The target is a ferroxidase from leotiomyceta, possibly a single domain of it.

Target sequence: MPSPLAGAKPVDLTQAQYHDLADEFLDLVLAKFEEKQDEQGEIDVEYSSGVMTVKIPNLGVYIINKQPPNRQIWLSSPVSGPRRFDYVIVSDGQDEKQDSGMGDWICIRDGQKLTDILRKETGAVLDDPSSVRN

Starting binder: ELENLSSEEKRRYVEAQFEKFKSVVEEIYEENGDDIDEDEIWTVTVDGKTYRYTAEEIIDFVYGLSQYLKYAKGDDDSPFRFLRRFLEKR

Predicted starting complex, target first:
Amino acid sequence: MPSPLAGAKPVDLTQAQYHDLADEFLDLVLAKFEEKQDEQGEIDVEYSSGVMTVKIPNLGVYIINKQPPNRQIWLSSPVSGPRRFDYVIVSDGQDEKQDSGMGDWICIRDGQKLTDILRKETGAVLDDPSSVRN
Amino acid sequence: ELENLSSEEKRRYVEAQFEKFKSVVEEIYEENGDDIDEDEIWTVTVDGKTYRYTAEEIIDFVYGLSQYLKYAKGDDDSPFRFLRRFLEKR
Repeated sequence: MPSPLAGAKPVDLTQAQYHDLADEFLDLVLAKFEEKQDEQGEIDVEYSSGVMTVKIPNLGVYIINKQPPNRQIWLSSPVSGPRRFDYVIVSDGQDEKQDSGMGDWICIRDGQKLTDILRKETGAVLDDPSSVRN
Repeated sequence: ELENLSSEEKRRYVEAQFEKFKSVVEEIYEENGDDIDEDEIWTVTVDGKTYRYTAEEIIDFVYGLSQYLKYAKGDDDSPFRFLRRFLEKR
């Protein structure tokens, strides 16, 4: 059964909007894996020229890259294989003041969120608003 | 079997299969130009078995495999494992 997000419609991004959103997301991913690298010296993350590699013992190498012509992020996972992700507004932010932070990178084919795949496969938690007051 | 290959042998095997898949991607673009039907089914034969994938799947796989081949170093089996995973999904 496809998730409710399968077939969702990507936001129509300009090139500048795409780079802003993709860079913001990949900077968060980088920061998270750098934190893990500091805690577990066997994890090795590199990010250059829009291509991130994360070597994780026992899982292998993840490659996450920007794909600007398609306004996408592409993942090559040693666990689940290749996927493309589009930026999609998941919540109903139709109150005319859309916050760019309300979207997610979604694989349209199966509705999976890139953050969920990374969490499930690697344990990295990226979509928790770290500033949420507890 | 293939898992008993040395790292060097695994690399060469992957490079050979990469060229087969890359040739299919080239054919996809040659036949369709800018108007690719990414859902169209294309076939690739690996070790005598014929696999069926959409154009999108093959394009994405070839791109990913090319990145693994570019960034994997030394005894890193990542390109081999990425290929094996892609074939095993079928």

Every structure and every effect on binding described here is computed rather than measured.

## S78W

Binder Ser78, in the third helix, rests against target Val61. True or false: relative to the starting design, our incumbent, S78W is predicted to favor binding?

False; it is predicted to disfavor binding. Tryptophan keeps Val61 and reaches target Lys55, and contacts are added elsewhere, so the contacts alone do not explain the decline. The ring may be too bulky here.

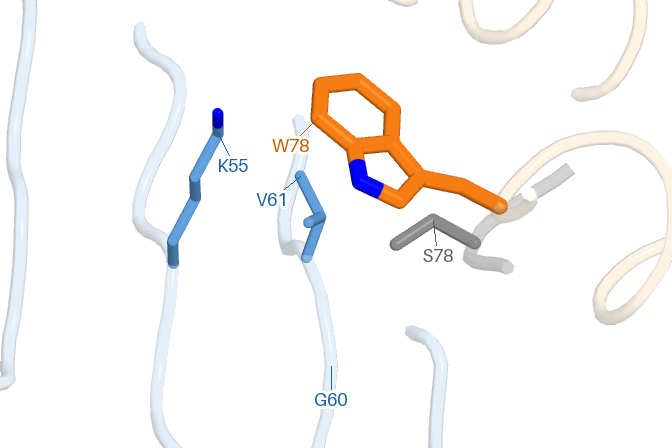
S78W near target Lys55, Gly60 and Val61, with the old side chain gray, the new one orange and target residues blue. Dashes in these pictures mark polar contacts in a single prediction; a bond that most other predictions lack is treated as absent in the text.

## E56R and S78E

Binder Glu56, in the second helix, forms a salt bridge with target Arg84, while binder Ser78 touches target Val61. Where does the E56R, S78E design land relative to the incumbent?

Below it, in the prediction. Glu78 still touches Val61, but Arg56 puts a positive charge beside target Arg84 and Arg109. Repulsion is a plausible cause, though the swaps are not tested separately.

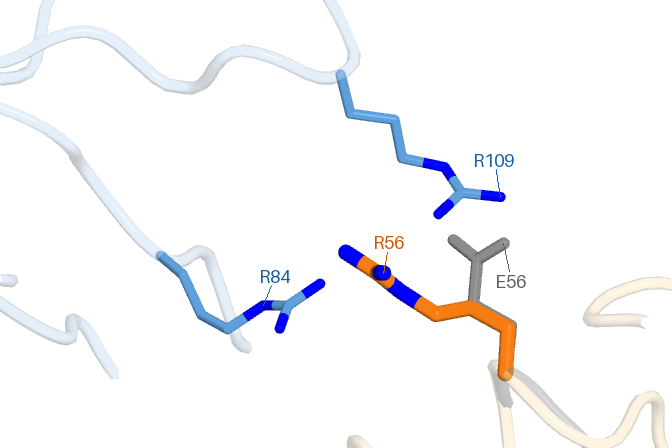
E56R near target Arg84 and Arg109, with the old binder laid onto the new pose.

## D76Y and S78V

Binder Asp76 grazes target Lys55 and Val61, and binder Ser78 sits against that same valine. Are D76Y and S78V expected to improve binding, or are they a liability?

They are a predicted liability. Val78 keeps the valine contact, Tyr76 finds no steady partner, and binder Arg85 loses its hold on target Val79. Either swap could be responsible.

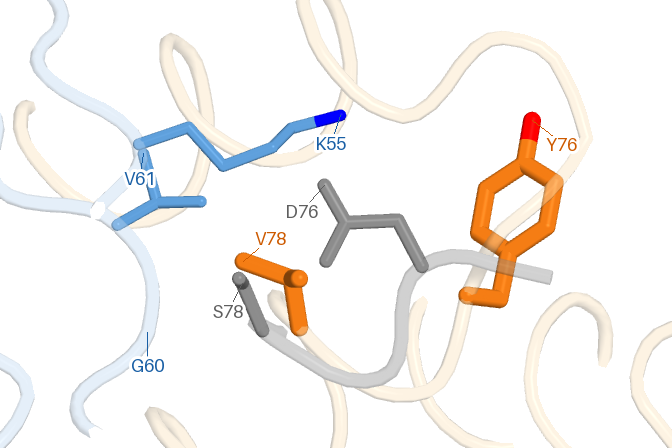
S78V and D76Y near target Lys55, Gly60 and Val61.

## Y29R and D76N

Binder Tyr29, in the first helix, has no lasting target contact, and binder Asp76 only brushes target Lys55 and Val61. Suppose we swap in Y29R and D76N. Would that be an upgrade?

Yes, a predicted upgrade, and both swaps enter the incumbent. Neither new residue touches the target steadily, although binder Phe82 now also meets target Ser77. The contacts offer no clear explanation, so the effect may be indirect.

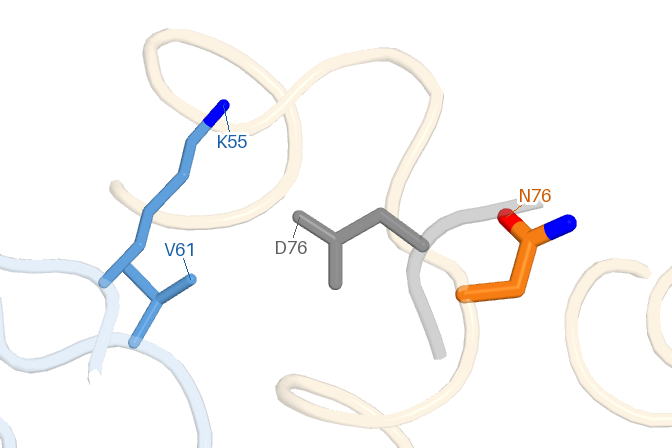
D76N near target Lys55 and Val61.

## S78T and R85N

In the incumbent, binder Ser78 lies against target Val61 and hydrogen-bonds to its backbone. Binder Arg85 touches target Val79 and Ser80, bonding to the Val79 backbone. What do S78T and R85N do to the interaction?

They tighten it, by prediction, and both are carried forward. Thr78 preserves serine's contacts, while Asn85 bonds to the backbone of target Pro78. Small polar side chains may suit these exposed backbone groups, but neither swap can claim the credit alone.

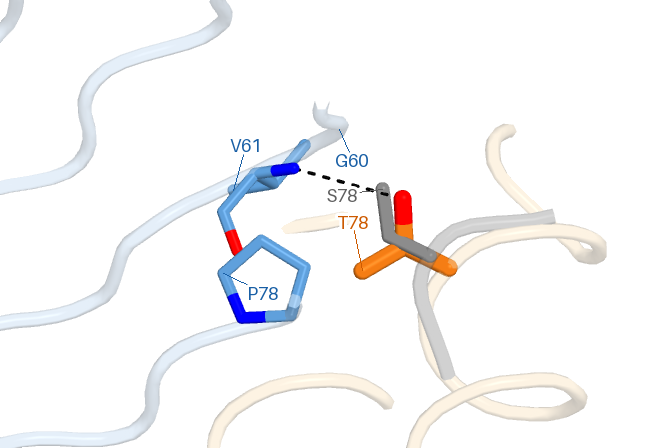
S78T near target Gly60, Val61 and Pro78.

## Y71F and K89D

Binder Tyr71 leans on target Val51, and binder Lys89 just reaches target Ser80. Could you tell me whether the Y71F, K89D design loses or gains affinity against the incumbent?

It loses predicted affinity. Phe71 retains Val51, and Asp89 has no steady contact. The missing hydroxyl or the reversed charge might matter, but the contacts do not settle which.

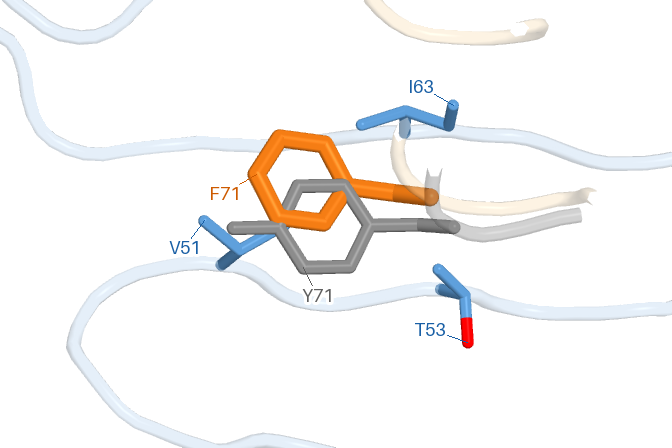
Y71F near target Val51, Thr53 and Ile63.

## Y71H and R81Q

Binder Tyr71 touches target Val51, while binder Arg81 hydrogen-bonds to the backbone of target Leu59. True or false: Y71H with R81Q would favor binding over the incumbent?

False; predicted binding is essentially unaffected, and the incumbent stays. His71 still meets Val51, and Gln81 gives up Leu59 to graze target Pro78. Both positions seem to tolerate some change.

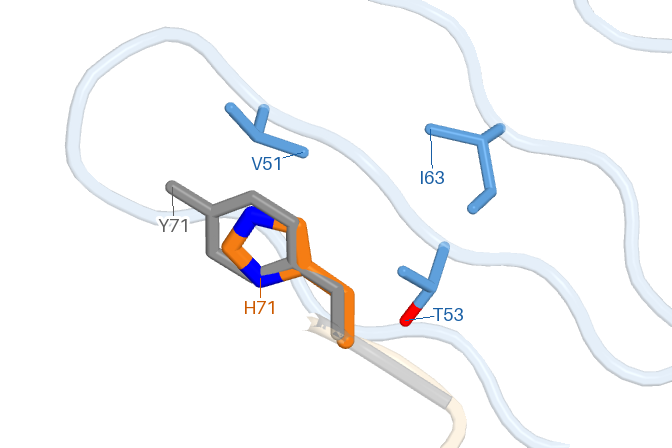
Y71H near target Val51, Thr53 and Ile63.

## F82W

Binder Phe82, in the third helix, nestles against target Ser76, Gly81 and Pro82. Where does the F82W design land relative to the incumbent?

Far below it in predicted binding. Tryptophan trades target Pro82 for Ser77. Binder Asp60 also loses that proline, binder Tyr63 loses its hydrogen bond to target Gln67, and binder Tyr68 loses its bond to the target Ser76 backbone. The larger ring probably pushes neighboring contacts out of place.

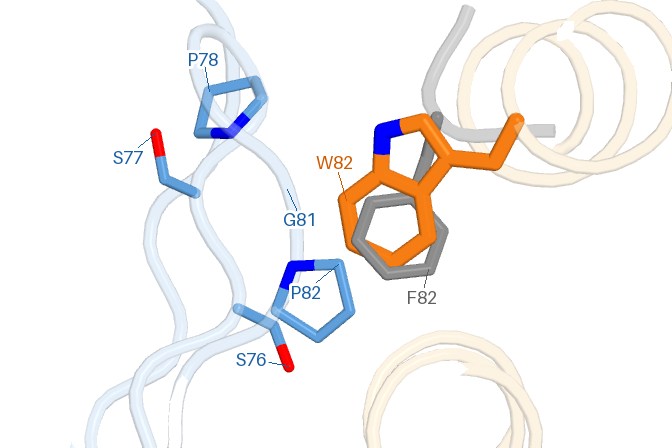
F82W near target Ser76, Ser77, Pro78, Gly81 and Pro82.

## R81V

Binder Arg81 reaches from the third helix to bond with the backbone of target Leu59. Does R81V improve modelled binding, or is it a liability?

It is a major predicted liability. The complex cannot be placed with confidence, so its contacts are unknown. Glutamine is tolerated here alongside Y71H, which suggests the trouble lies with valine itself: it is short, nonpolar and poorly suited to a helix.

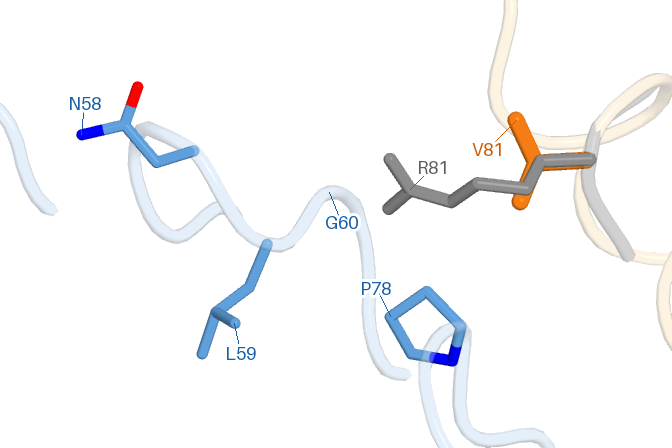
R81V near target Asn58, Leu59, Gly60 and Pro78, with the variant laid onto the earlier design's pose.

## E56N and Y63L

Binder Glu56 now touches target Arg84 and forms a salt bridge with target Arg109. Binder Tyr63 lies against target Asn65 and Trp74, hydrogen-bonding to target Asn65 and Gln67. Would swapping in E56N and Y63L be an upgrade?

No, a predicted downgrade. Asn56 hydrogen-bonds to Arg84 and touches Arg109, while binder Glu38 moves its salt bridge from Arg84 to Arg109. Leu63 keeps only Trp74. Losing the charge, tyrosine's hydrogen bonds or both could account for the result.

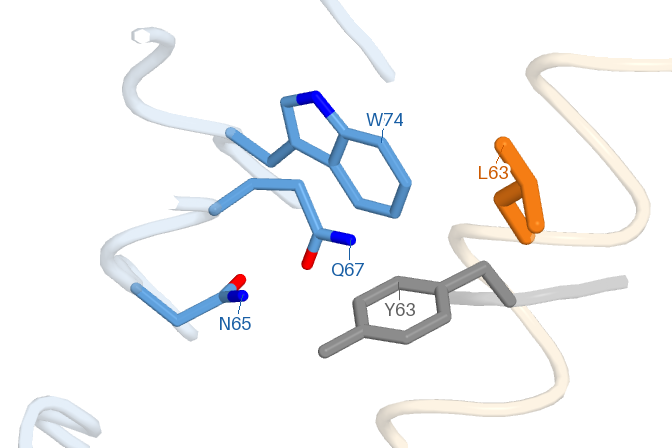
Y63L near target Asn65, Gln67 and Trp74.

## R81Q

The incumbent's Arg81 still hydrogen-bonds to the backbone of target Leu59. What does R81Q alone do to the interaction?

Nothing notable; the predicted interaction holds, and the incumbent keeps arginine. Gln81 settles against target Pro78 and bonds to its backbone, apparently replacing one backbone partner with another. This also implies that Y71H is roughly neutral in the earlier pair.

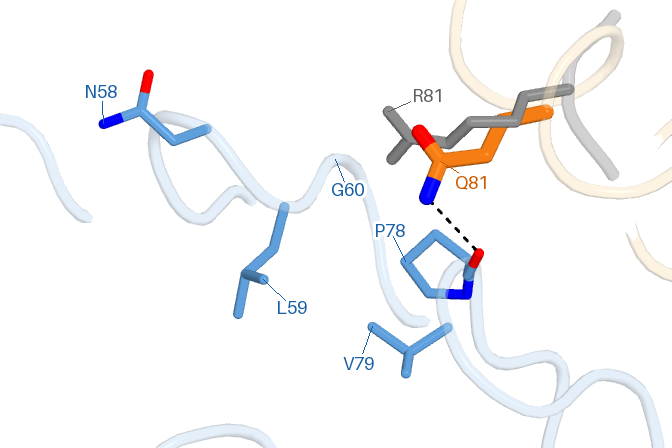
R81Q near target Asn58, Leu59, Gly60, Pro78 and Val79.

## E38T and Q67E

Binder Glu38, in a loop, forms a salt bridge with target Arg84, and binder Gln67, in the second helix, touches target Ile63. Does the E38T, Q67E design lose or gain affinity?

It is predicted to lose affinity. Thr38 has no steady partner, Glu67 stays on Ile63, and binder Tyr63 no longer presses against target Asn65. The lost salt bridge and the new charge beside a hydrophobic residue are both plausible costs.

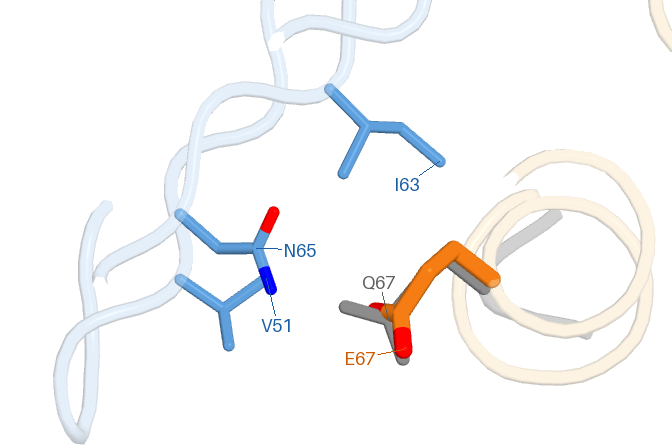
Q67E near target Val51, Ile63 and Asn65.

## F61T and Q67W

Binder Phe61 makes only glancing contact with target Pro82, while binder Gln67 rests on target Ile63. True or false: F61T with Q67W would favor binding over the incumbent?

False; the pair is expected to disfavor binding. Thr61 still skims Pro82, and Trp67 covers target Val51 as well as Ile63. Tryptophan may fit awkwardly, or removing phenylalanine may weaken the binder's own packing; this design cannot separate the two.

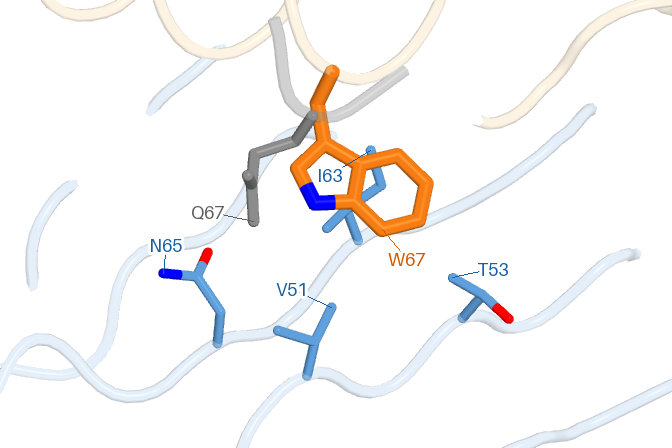
Q67W near target Val51, Thr53, Ile63 and Asn65.

## F82L

Binder Phe82 fits against target Ser76, Gly81 and Pro82. Where does the F82L design land relative to the incumbent?

Far below it, the prediction says. Leucine leaves those partners for target Pro78. Binder Thr78 also shifts to that proline, losing target Val61, and binder Tyr63 loses its bond to target Gln67. Taken with F82W, this suggests the site depends on phenylalanine's particular size and flat shape.

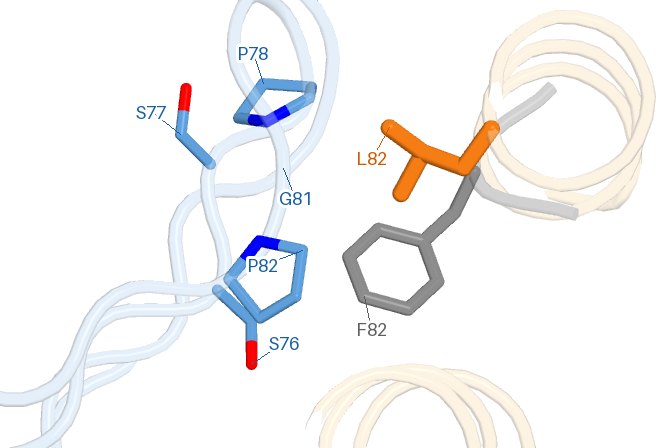
F82L near target Ser76, Ser77, Pro78, Gly81 and Pro82.

## D60S and Y63H

Binder Asp60 touches target Pro82 and forms a salt bridge with target Arg84. One helical turn away, binder Tyr63 engages target Asn65, Gln67 and Trp74. Do D60S and Y63H improve binding, or are they a liability?

They are a severe liability in the model, and the binder adopts a different pose. Ser60 bonds to the backbone of target Ser49, while His63 bonds to that of target Ser48 and touches target Ser49 and Val51. Removing both original side chains probably leaves the second helix without its anchorage.

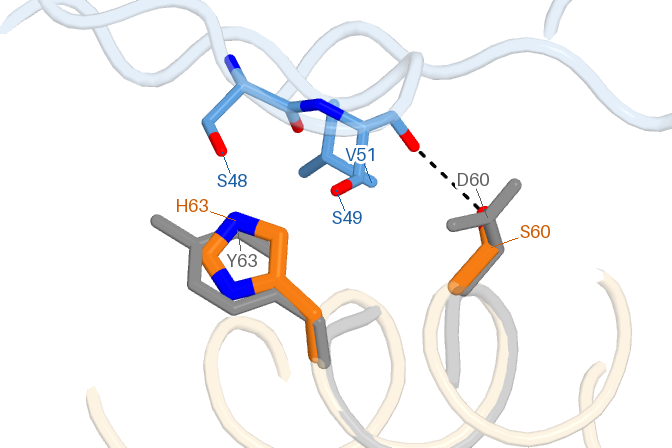
Y63H and D60S near target Ser48, Ser49 and Val51, with the old binder laid onto the new pose.

## Q67M

Binder Gln67 lies against Ile63 on a target strand. Suppose we swap in Q67M. Would that be an upgrade for binding?

Yes, a predicted upgrade, and it joins the incumbent. Met67 keeps Ile63 and extends to target Val51 and Asn65. Its flexible, nonpolar chain probably molds to this largely hydrophobic patch without the charge of glutamate or the rigid bulk of tryptophan.

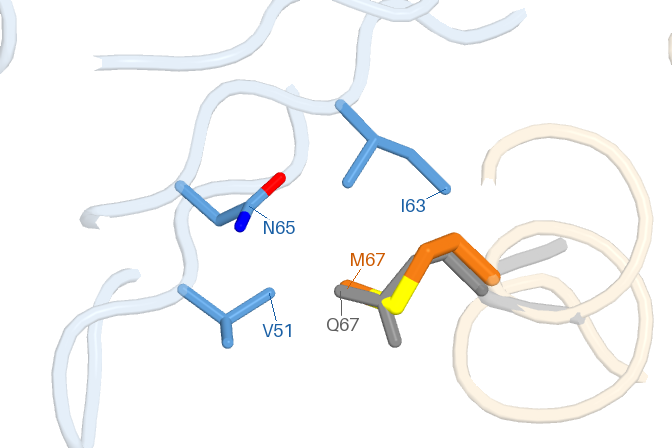
Q67M near target Val51, Ile63 and Asn65.

## Y63T

Binder Tyr63 sits against target Asn65 and Trp74 and hydrogen-bonds to target Asn65 and Gln67. What does Y63T do to the interaction?

It greatly loosens the predicted interaction. Thr63 retains only Trp74; although it has a hydroxyl, it is probably too short to reach tyrosine's polar partners. This lone swap supports the idea that losing tyrosine also hurts the leucine and histidine designs.

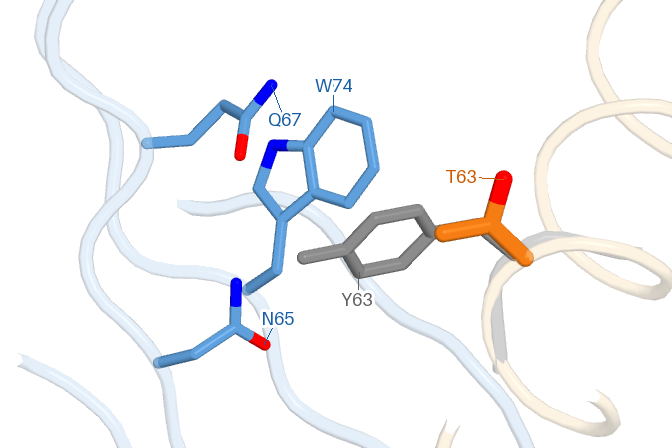
Y63T near target Asn65, Gln67 and Trp74.

## E38W and M67I

Binder Glu38 pairs with target Arg84, and binder Met67 spans target Val51, Ile63 and Asn65. Does the E38W, M67I design lose or gain affinity against the incumbent?

It loses a great deal of predicted affinity, and no reliable pose emerges. Tryptophan cannot form the salt bridge, and branched isoleucine may lack methionine's reach, but without trustworthy contacts either explanation is tentative.

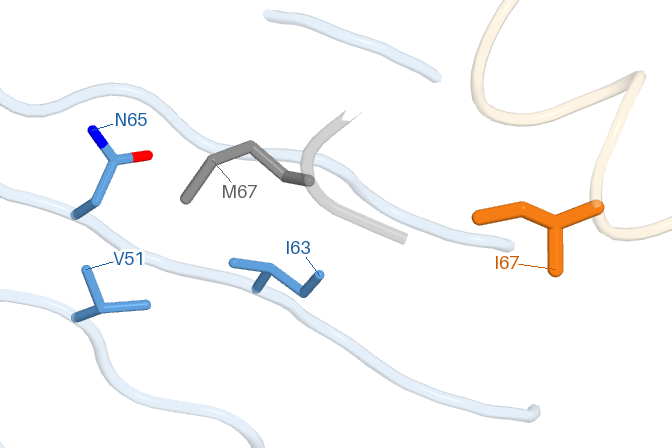
M67I near target Val51, Ile63 and Asn65, with the variant laid onto the earlier design's pose.

## What does this target want from a binder?

The best design carries Y29R, Q67M, D76N, S78T and R85N. It is predicted to bind far better than the starting design, with a confidently modelled interface.

Final binder: ELENLSSEEKRRYVEAQFEKFKSVVEEIREENGDDIDEDEIWTVTVDGKTYRYTAEEIIDFVYGLSMYLKYAKGDNDTPFRFLRNFLEKR

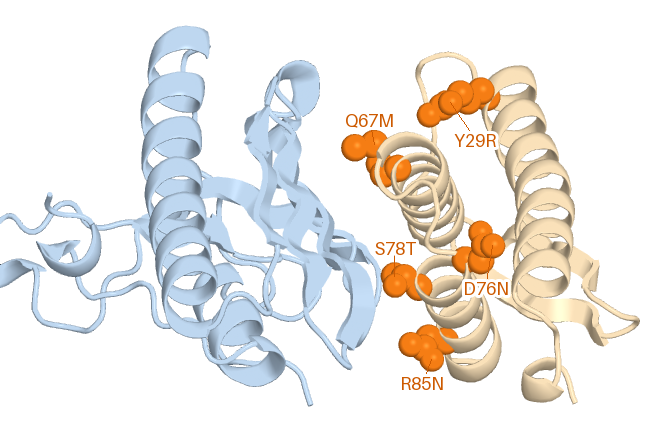
The final complex, with the target pale blue, the binder pale orange and side chains that differ from the start as orange spheres.

The predictions favor tyrosine at binder position 63, reaching target Asn65, Gln67 and Trp74, and phenylalanine at 82, against target Ser76, Gly81 and Pro82. Between those patches, they favor flexible, nonpolar methionine at binder position 67. Binder Tyr68, never varied, bonds to the backbones of target Val61 and Ser76.

They also favor keeping acidic binder residues facing the target's arginines: Glu38 and Asp60 toward Arg84, and Asp39 and Glu56 toward Arg109. The evidence here comes from paired swaps, and Asp39 is untested. Along the binder's third helix, polar side chains that bond to the target's backbone fare well: threonine at 78, arginine or glutamine at 81, and asparagine at 85.

The changes to avoid, by these predictions, are shortening binder Tyr63, enlarging or shrinking binder Phe82, placing tryptophan at 78 or valine at 81, and probably removing or reversing the negative charges beside the target's arginines.